# Side chains at the interface of a minibinder and VapC

VapC is a bacterial ribonuclease, known as the toxin of VapBC toxin–antitoxin systems. The site considered here lies mainly along its C-terminal stretch, which presents exposed backbone, leucines, prolines and arginines, and extends onto a helix nearer the N-terminus.

Target sequence: MSTLTIVDTDILIDAARQVSAVVHCLDEIEQGSALAVSVVTQMELFVGCRNQAELRYTERFLQRFHVLKLNEPISDAAVELLRRYRLSHGLAIPDALIAATAIVLDQPLISKNQRDYRFISRLQLLPYP

Starting binder sequence: MSEKKRERIEGARTQVEQLYRYYKRKLSTSSLKQLAYARRIAKRLLEEAENDEDGDFTEEAVELAKELYDMVDRRYREVKRAQ

Predicted complex (target, then binder):
Amino acid sequence: MSTLTIVDTDILIDAARQVSAVVHCLDEIEQGSALAVSVVTQMELFVGCRNQAELRYTERFLQRFHVLKLNEPISDAAVELLRRYRLSHGLAIPDALIAATAIVLDQPLISKNQRDYRFISRLQLLPYP
Amino acid sequence: MSEKKRERIEGARTQVEQLYRYYKRKLSTSSLKQLAYARRIAKRLLEEAENDEDGDFTEEAVELAKELYDMVDRRYREVKRAQ
Repeated sequence: MSTLTIVDTDILIDAARQVSAVVHCLDEIEQGSALAVSVVTQMELFVGCRNQAELRYTERFLQRFHVLKLNEPISDAAVELLRRYRLSHGLAIPDALIAATAIVLDQPLISKNQRDYRFISRLQLLPYP
Repeated sequence: MSEKKRERIEGARTQVEQLYRYYKRKLSTSSLKQLAYARRIAKRLLEEAENDEDGDFTEEAVELAKELYDMVDRRYREVKRAQ
């Protein structure tokens, strides 16, 4: 069985800056699964780039990750998550799309922002050290 | 008890329950590497639950986190011995 671990944007930002605890965390994940990111995370990183050098670095950095694209099931699931959790928990569109990707693919998500995801009953949220 | 506290308690319980179901489904077909990783994840969750200063993990959630760790650890040791 192929196992992916979906890494959220906040972790990826720290990994790109070589924060040692996060680098070790990603190395540990790769021992038991393949690393993945949502295309939403890729877009967020691109929006944060200030010049071509930063964009090239980001593209090279992302080569380590499977970039997971959106599709009809994922968009439908994200809409259902917002219907269920927007008013009660303030679920934001990027988080809904990332969580929906993990749910549809039946793969776990790791994020520093446990509070933004922990309430989603179908989501396999990994603890973050 | 406030609504925000109730939400945190439910969120913590949900996290433990979802990981328990996920790993229970995967244990019989997992490689030694996958079991080692699962064991580390289960240990981190148990440590979070036992060191819970905010009281977000009920006694039941802590017990389920213990059951998760024991289940994964047992399978890990079983597979490791078979090598």

Every structure and every effect on binding described here was computed rather than measured.

The 83-residue binder met the target with two helices. Helix 1 lay against the target's Arg118 to Leu125 and reached Asp106, while helix 2 covered the target's Glu28 to Gly32 and Pro127. Each mutant was compared with the template, meaning the best design up to that point, and its replacements were carried forward only if it ranked higher.

## Helix 1 against the target's Arg118 and Leu125

Q15W was predicted to weaken binding. In helix 1, the binder's Gln15 had hydrogen-bonded to the target's Gln114, Arg118 and Leu125 backbone. Tryptophan kept the backbone bond and rested against the target's Arg118, Leu125 and Pro127, but gave up the other hydrogen bonds. Added nonpolar contact apparently did not make up for an amide that can both donate and accept.

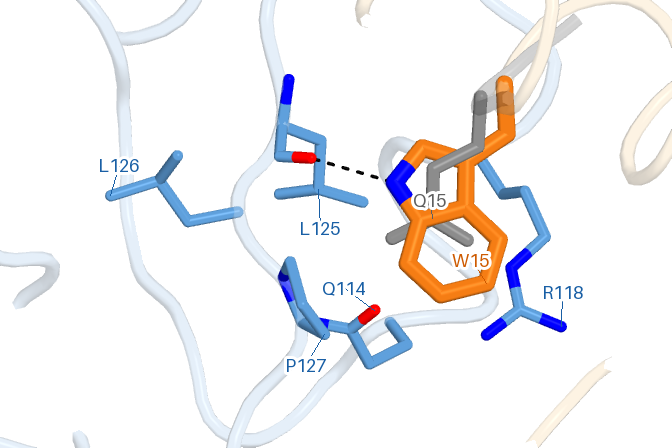
Q15W near the target's Gln114, Arg118 and Leu125, with the old side chain in gray, the new one in orange and target residues in blue. Each close-up shows one of several predicted models, with close polar atoms joined by dashes; a bond that most other predictions lack is treated as absent in the text.

Q15Y was predicted to destabilize the complex severely. The mutant could not be placed reliably on the target, so its contacts were unknown. Tyrosine does carry a polar group, but at the end of a rigid ring, probably out of position for glutamine's partners.

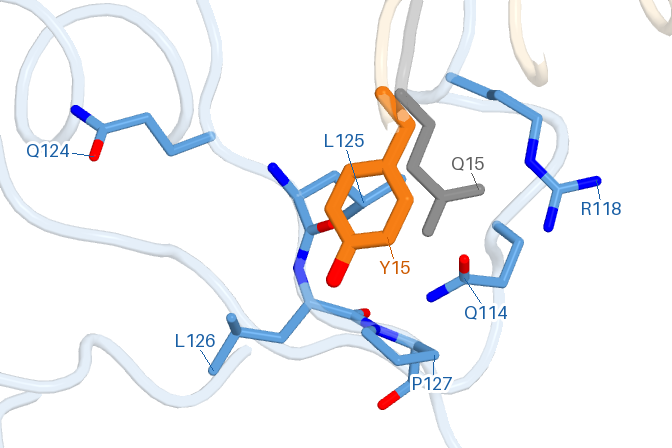
Q15Y overlaid on the template's pose, beside the target's Gln114, Arg118 and Leu125.

With Q15I+K26L, predicted binding weakened sharply, and again no trustworthy arrangement emerged. The isoleucine side chain cannot form the hydrogen bonds of the binder's Gln15, whereas Lys26, farther along helix 1, had only grazed the target's Met1 and Thr3. That made position 15 the likelier cause, although the two replacements were not separated.

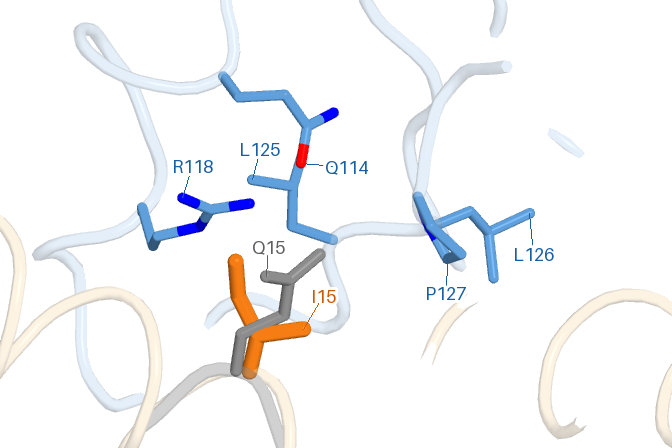
Q15I superimposed on the template's pose, with the target's Gln114, Arg118 and Leu125.

T14W was predicted to weaken binding greatly. The binder's Thr14, in helix 1, had sat against the target's Ser121, and the mutant had no dependable binding position. An indole may simply have been too large for a spot so close to the target's loop.

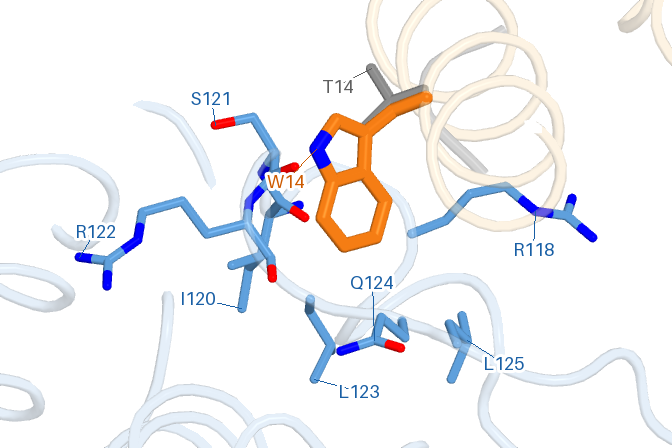
T14W laid onto the template's pose, near the target's Ile120, Ser121 and Arg122.

For E7K+Q15R, the prediction was a large destabilization, with the binder's placement left uncertain. Glu7, early in helix 1, had only skimmed the target's Ser88 and His89. Arginine at binder position 15 would put a positive charge beside the target's Arg118 while removing the amide, a plausible cause that this pair did not isolate. The starting design remained the template.

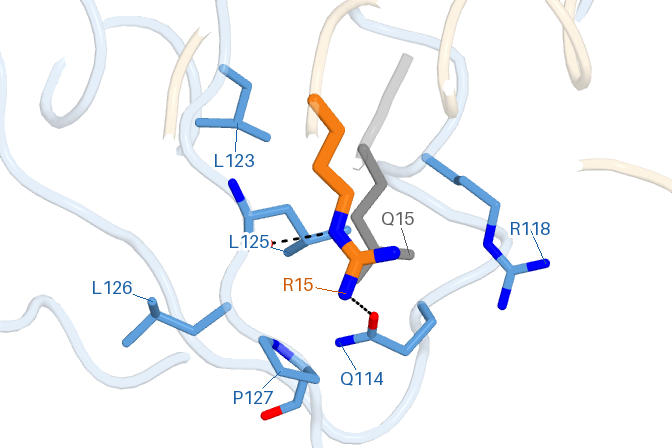
Q15R among the target's Gln114, Arg118 and Leu125.

## Both helices along the C-terminal loop

R44N was predicted to stabilize the complex, and this mutant became the template. In helix 2, the binder's Arg44 had formed a salt bridge with the target's Glu28 and lain against Pro127 and Pro129, whereas asparagine hardly reached Pro127.

Those local losses did not explain the result, but contacts also shifted elsewhere. The binder's Leu45 now met the target's Pro127, and the target's Arg115 gained contact with binder Arg8 and a salt bridge with binder Asp54. Meanwhile the binder's Thr14 left the target's Ser121. Removing the long side chain may have let the binder settle differently, which shows why a salt bridge should be judged with the whole interface in view.

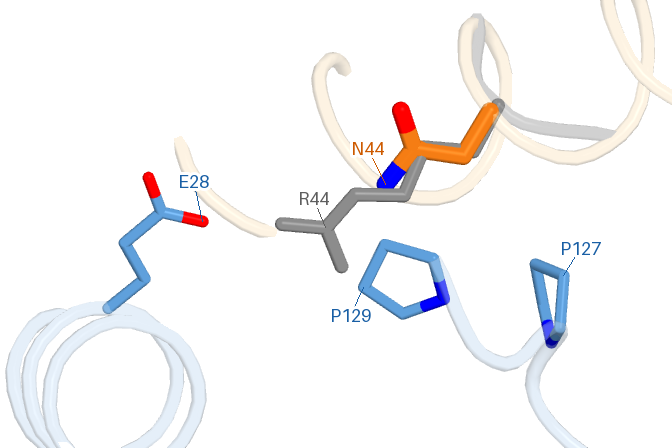
R44N beside the target's Glu28, Pro127 and Pro129.

Q18N strengthened predicted binding and was carried forward. In the template, Gln18 of helix 1 had leaned on the target's Arg122 and Leu123. Asparagine preserved those contacts and added hydrogen bonds to the backbone of the target's Ile120 and Leu123. Being one methylene shorter, it probably held the same amide at a better distance from the loop.

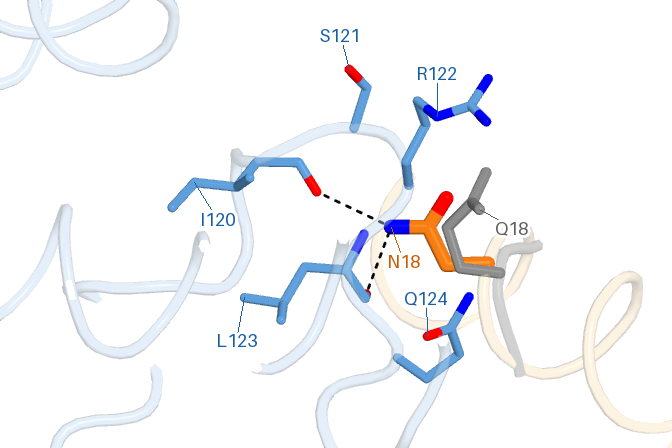
Q18N alongside the target's Ile120, Arg122 and Leu123.

## The rim of the site and the target's Leu126

E7R+Y37L was predicted to stabilize the complex, and both replacements entered the template. The binder's new Arg7 lay against the target's His89, which glutamate had scarcely reached. In helix 2, Leu37 covered the target's Ile29 and Gly32 as tyrosine had, suggesting that this patch did not need an aromatic ring. Either replacement, or both, could have supplied the gain.

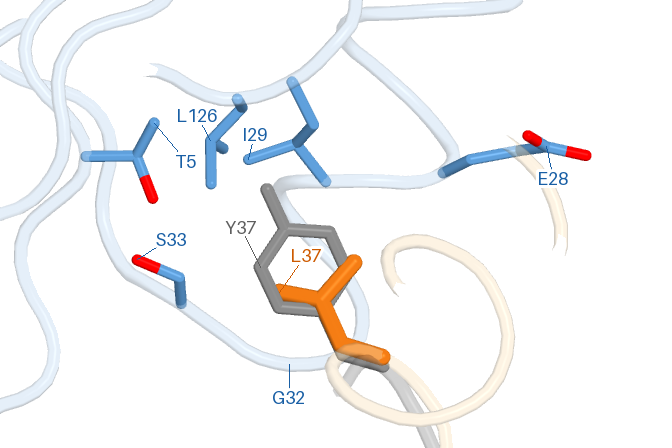
Y37L facing the target's Ile29 and Gly32.

R25H+K33Y was predicted to weaken binding substantially. Arg25, in helix 1, had formed a salt bridge with the target's Asp106, but histidine, shorter and mostly uncharged, held no lasting contact. Position 33 in helix 2 only brushed the target's Gln31 and Gly32 with either side chain. The lost salt bridge was the more evident explanation, though a cost from the tyrosine could not be excluded.

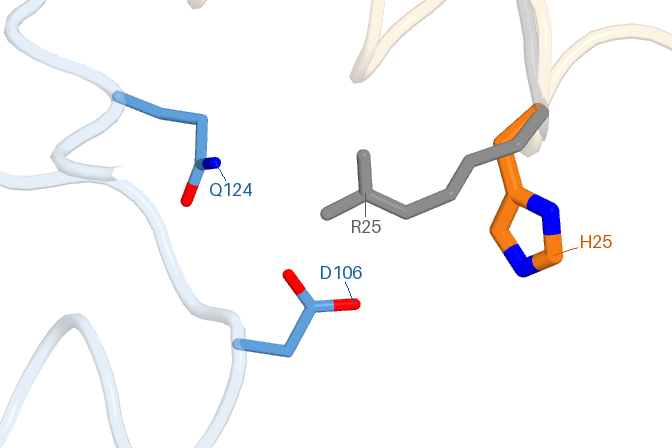
R25H near the target's Asp106 and Gln124.

Y23F+I41H was predicted to strengthen binding and became the template. Position 23 in helix 1 stayed at the fringe of the target's Leu126. In helix 2, Ile41 had touched the target's Leu126 and Pro127, while histidine kept only Leu126. The binder's Asn44 moved into contact with that proline, and its Asn18 lost a hydrogen bond to the backbone of the target's Arg122. These small shifts neither explained the gain nor assigned it to one replacement.

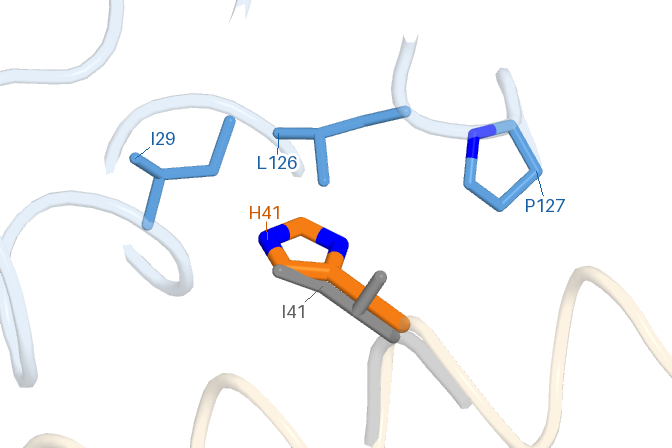
I41H with the target's Ile29, Leu126 and Pro127.

## Around the target's Leu123, Pro127 and Asp106

N18L+L45M greatly destabilized the predicted complex, leaving no reliable model of its contacts. Leucine is close to asparagine in size, but its side chain could not reproduce the bonds from the binder's Asn18 to the target's Ile120 and Leu123 backbone. Covering those polar groups without a partner would probably be costly. Methionine may also have disturbed the fit of helix 2, where Leu45 had met the target's Pro127.

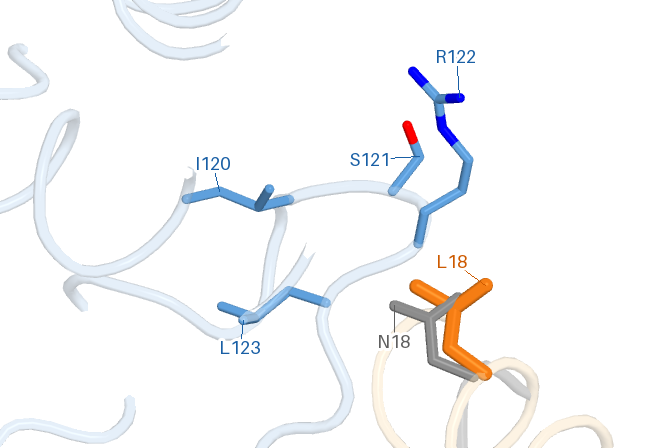
N18L overlaid on the template's pose, along the target's Ile120 to Leu123.

A large weakening of binding was predicted for K26Y+F57D, whose position on the target was also unresolved. In this template the binder's Lys26 formed a salt bridge with the target's Asp106, and Phe57, in a binder loop, rested on the target's Arg118. The mutant removed both the positive charge and the ring. Aspartate might in principle pair with arginine, but nothing showed that it did, and either replacement could have been responsible.

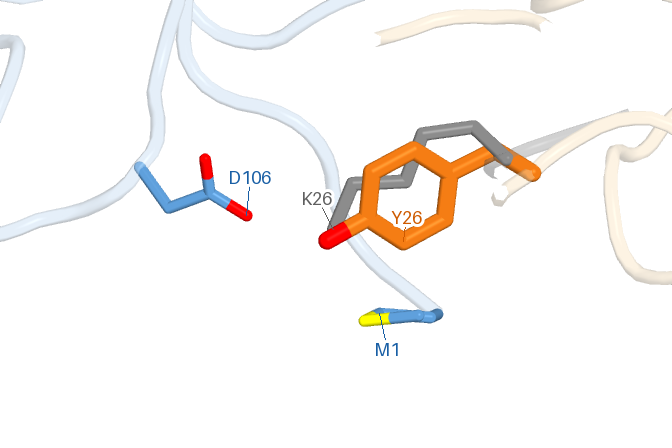
K26Y laid onto the template's pose, near the target's Met1 and Asp106.

N44V left predicted binding essentially unchanged, so the template kept asparagine. Valine touched the target's Pro129 as well as Pro127, with no evident benefit. Since a polar and a nonpolar residue did equally well at this helix 2 position, and arginine had fared worse than asparagine, compactness seemed to matter more than polarity.

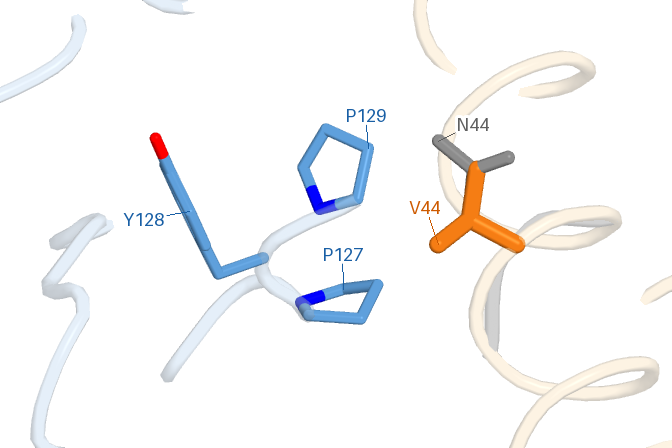
N44V beside the target's Pro127, Tyr128 and Pro129.

K26R was predicted neither to stabilize nor to destabilize the complex appreciably, and lysine stayed. Arginine maintained the salt bridge to the target's Asp106 and added a hydrogen bond to that residue's backbone. The shared positive charge was probably the useful feature at this end of helix 1.

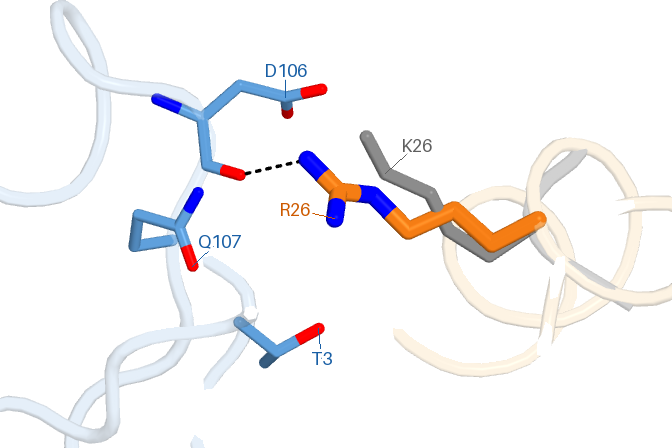
K26R near the target's Thr3, Asp106 and Gln107.

## Nonpolar patches and the binder's acidic loop

L37Y+D56H was predicted to destabilize the complex. Tyrosine, back in helix 2, covered the target's Ile29 and Gly32 and hydrogen-bonded to Thr5. In the binder's loop, histidine lost the salt bridge that Asp56 had made with the target's Arg115.

Elsewhere, the binder's Asp54, Phe57 and Arg7 lost their contacts with the target's Arg115, Arg118 and His89, respectively, although binder Asn18 regained its bond to the target's Arg122 backbone. Release of the loop was a reasonable explanation, but the tyrosine may have contributed too.

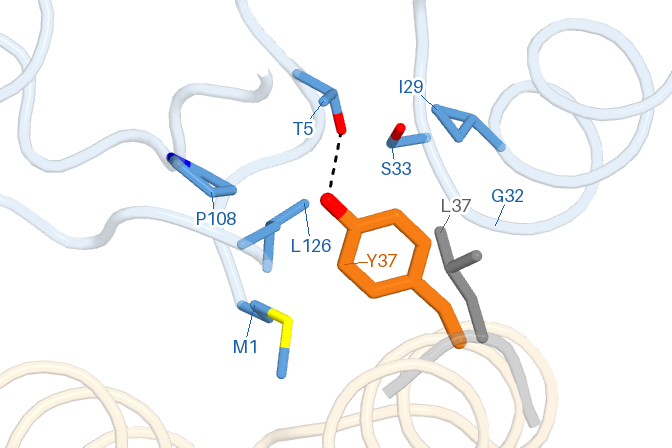
L37Y with the target's Thr5, Ile29 and Gly32.

F23W made little difference to predicted binding and was not adopted. The larger ring reached from helix 1 onto the target's Leu126, which phenylalanine had only grazed, and the binder's Asn18 again bonded to the backbone of the target's Arg122. There was apparently room for bulk here, but little reward for it.

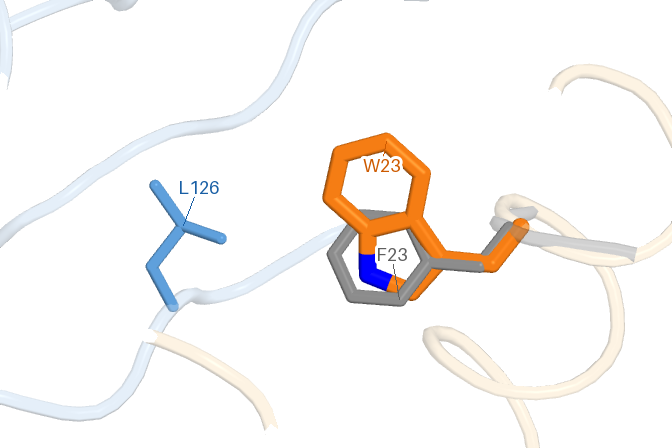
F23W next to the target's Leu126.

With Y22T+N44V, the predicted stability of the complex stayed about the same, and the template was retained. Tyr22 of helix 1 had spanned the target's Asp106, Pro108 and Gln124, while threonine reached only Gln124. Valine once more met the target's Pro127 and Pro129.

Because N44V alone had been neutral, losing the ring seemed to carry little net cost. New hydrogen bonds may have compensated, running from the binder's Lys26 to the target's Ser2 and Asp106 backbone, and from its Asn18 to the target's Arg122 backbone.

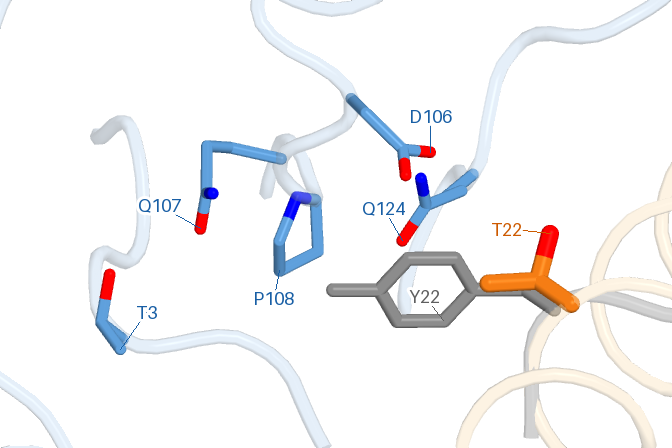
Y22T facing the target's Asp106, Pro108 and Gln124.

## The whole interface

The best design of the series carried E7R+Q18N+Y23F+Y37L+I41H+R44N. It was predicted to bind far more strongly than the starting design, and its interface was modelled with confidence.

Best binder sequence: MSEKKRRRIEGARTQVENLYRYFKRKLSTSSLKQLALARRHAKNLLEEAENDEDGDFTEEAVELAKELYDMVDRRYREVKRAQ

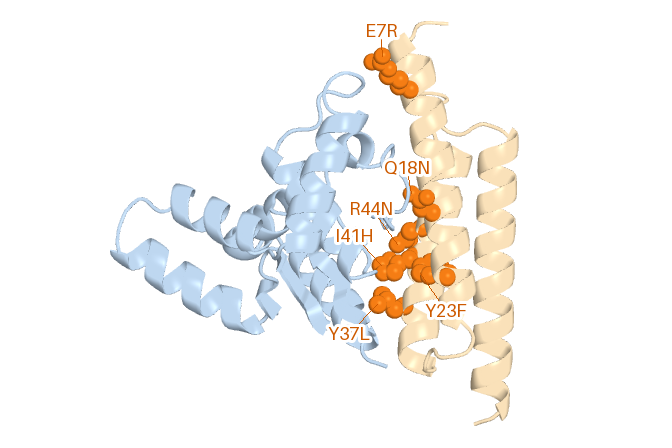
The final complex, with the target in pale blue, the binder in pale orange and side chains that differ from the start as orange spheres.

The predictions favored two amides at the center of helix 1. The binder's Gln15 bonded to the target's Gln114, Arg118 and Leu125 backbone, and its Asn18 to the backbone of the target's Ile120 and Leu123. Complementary charges flanked this center, with positive binder residues at 25 and 26 facing the target's Asp106, and acidic ones at 48, 54 and 56 facing the target's Arg118 and Arg115.

Elsewhere, the favored binder had a compact residue at 44, leucines at 19, 37 and 45 against largely nonpolar target surface, and Phe57 on the target's Arg118. Its Arg7, Phe23, Leu37 and His41 were supported only as members of pairs, and positions 22 and 23 tolerated some change in size.

The predictions argued against bulk at binder position 14, aromatic replacements for Gln15 and arginine at 44. With less certainty, because the replacements came in pairs, they also argued against a nonpolar residue at 15 or 18, arginine at 15, and removing the charges that faced the target's Asp106 and Arg115.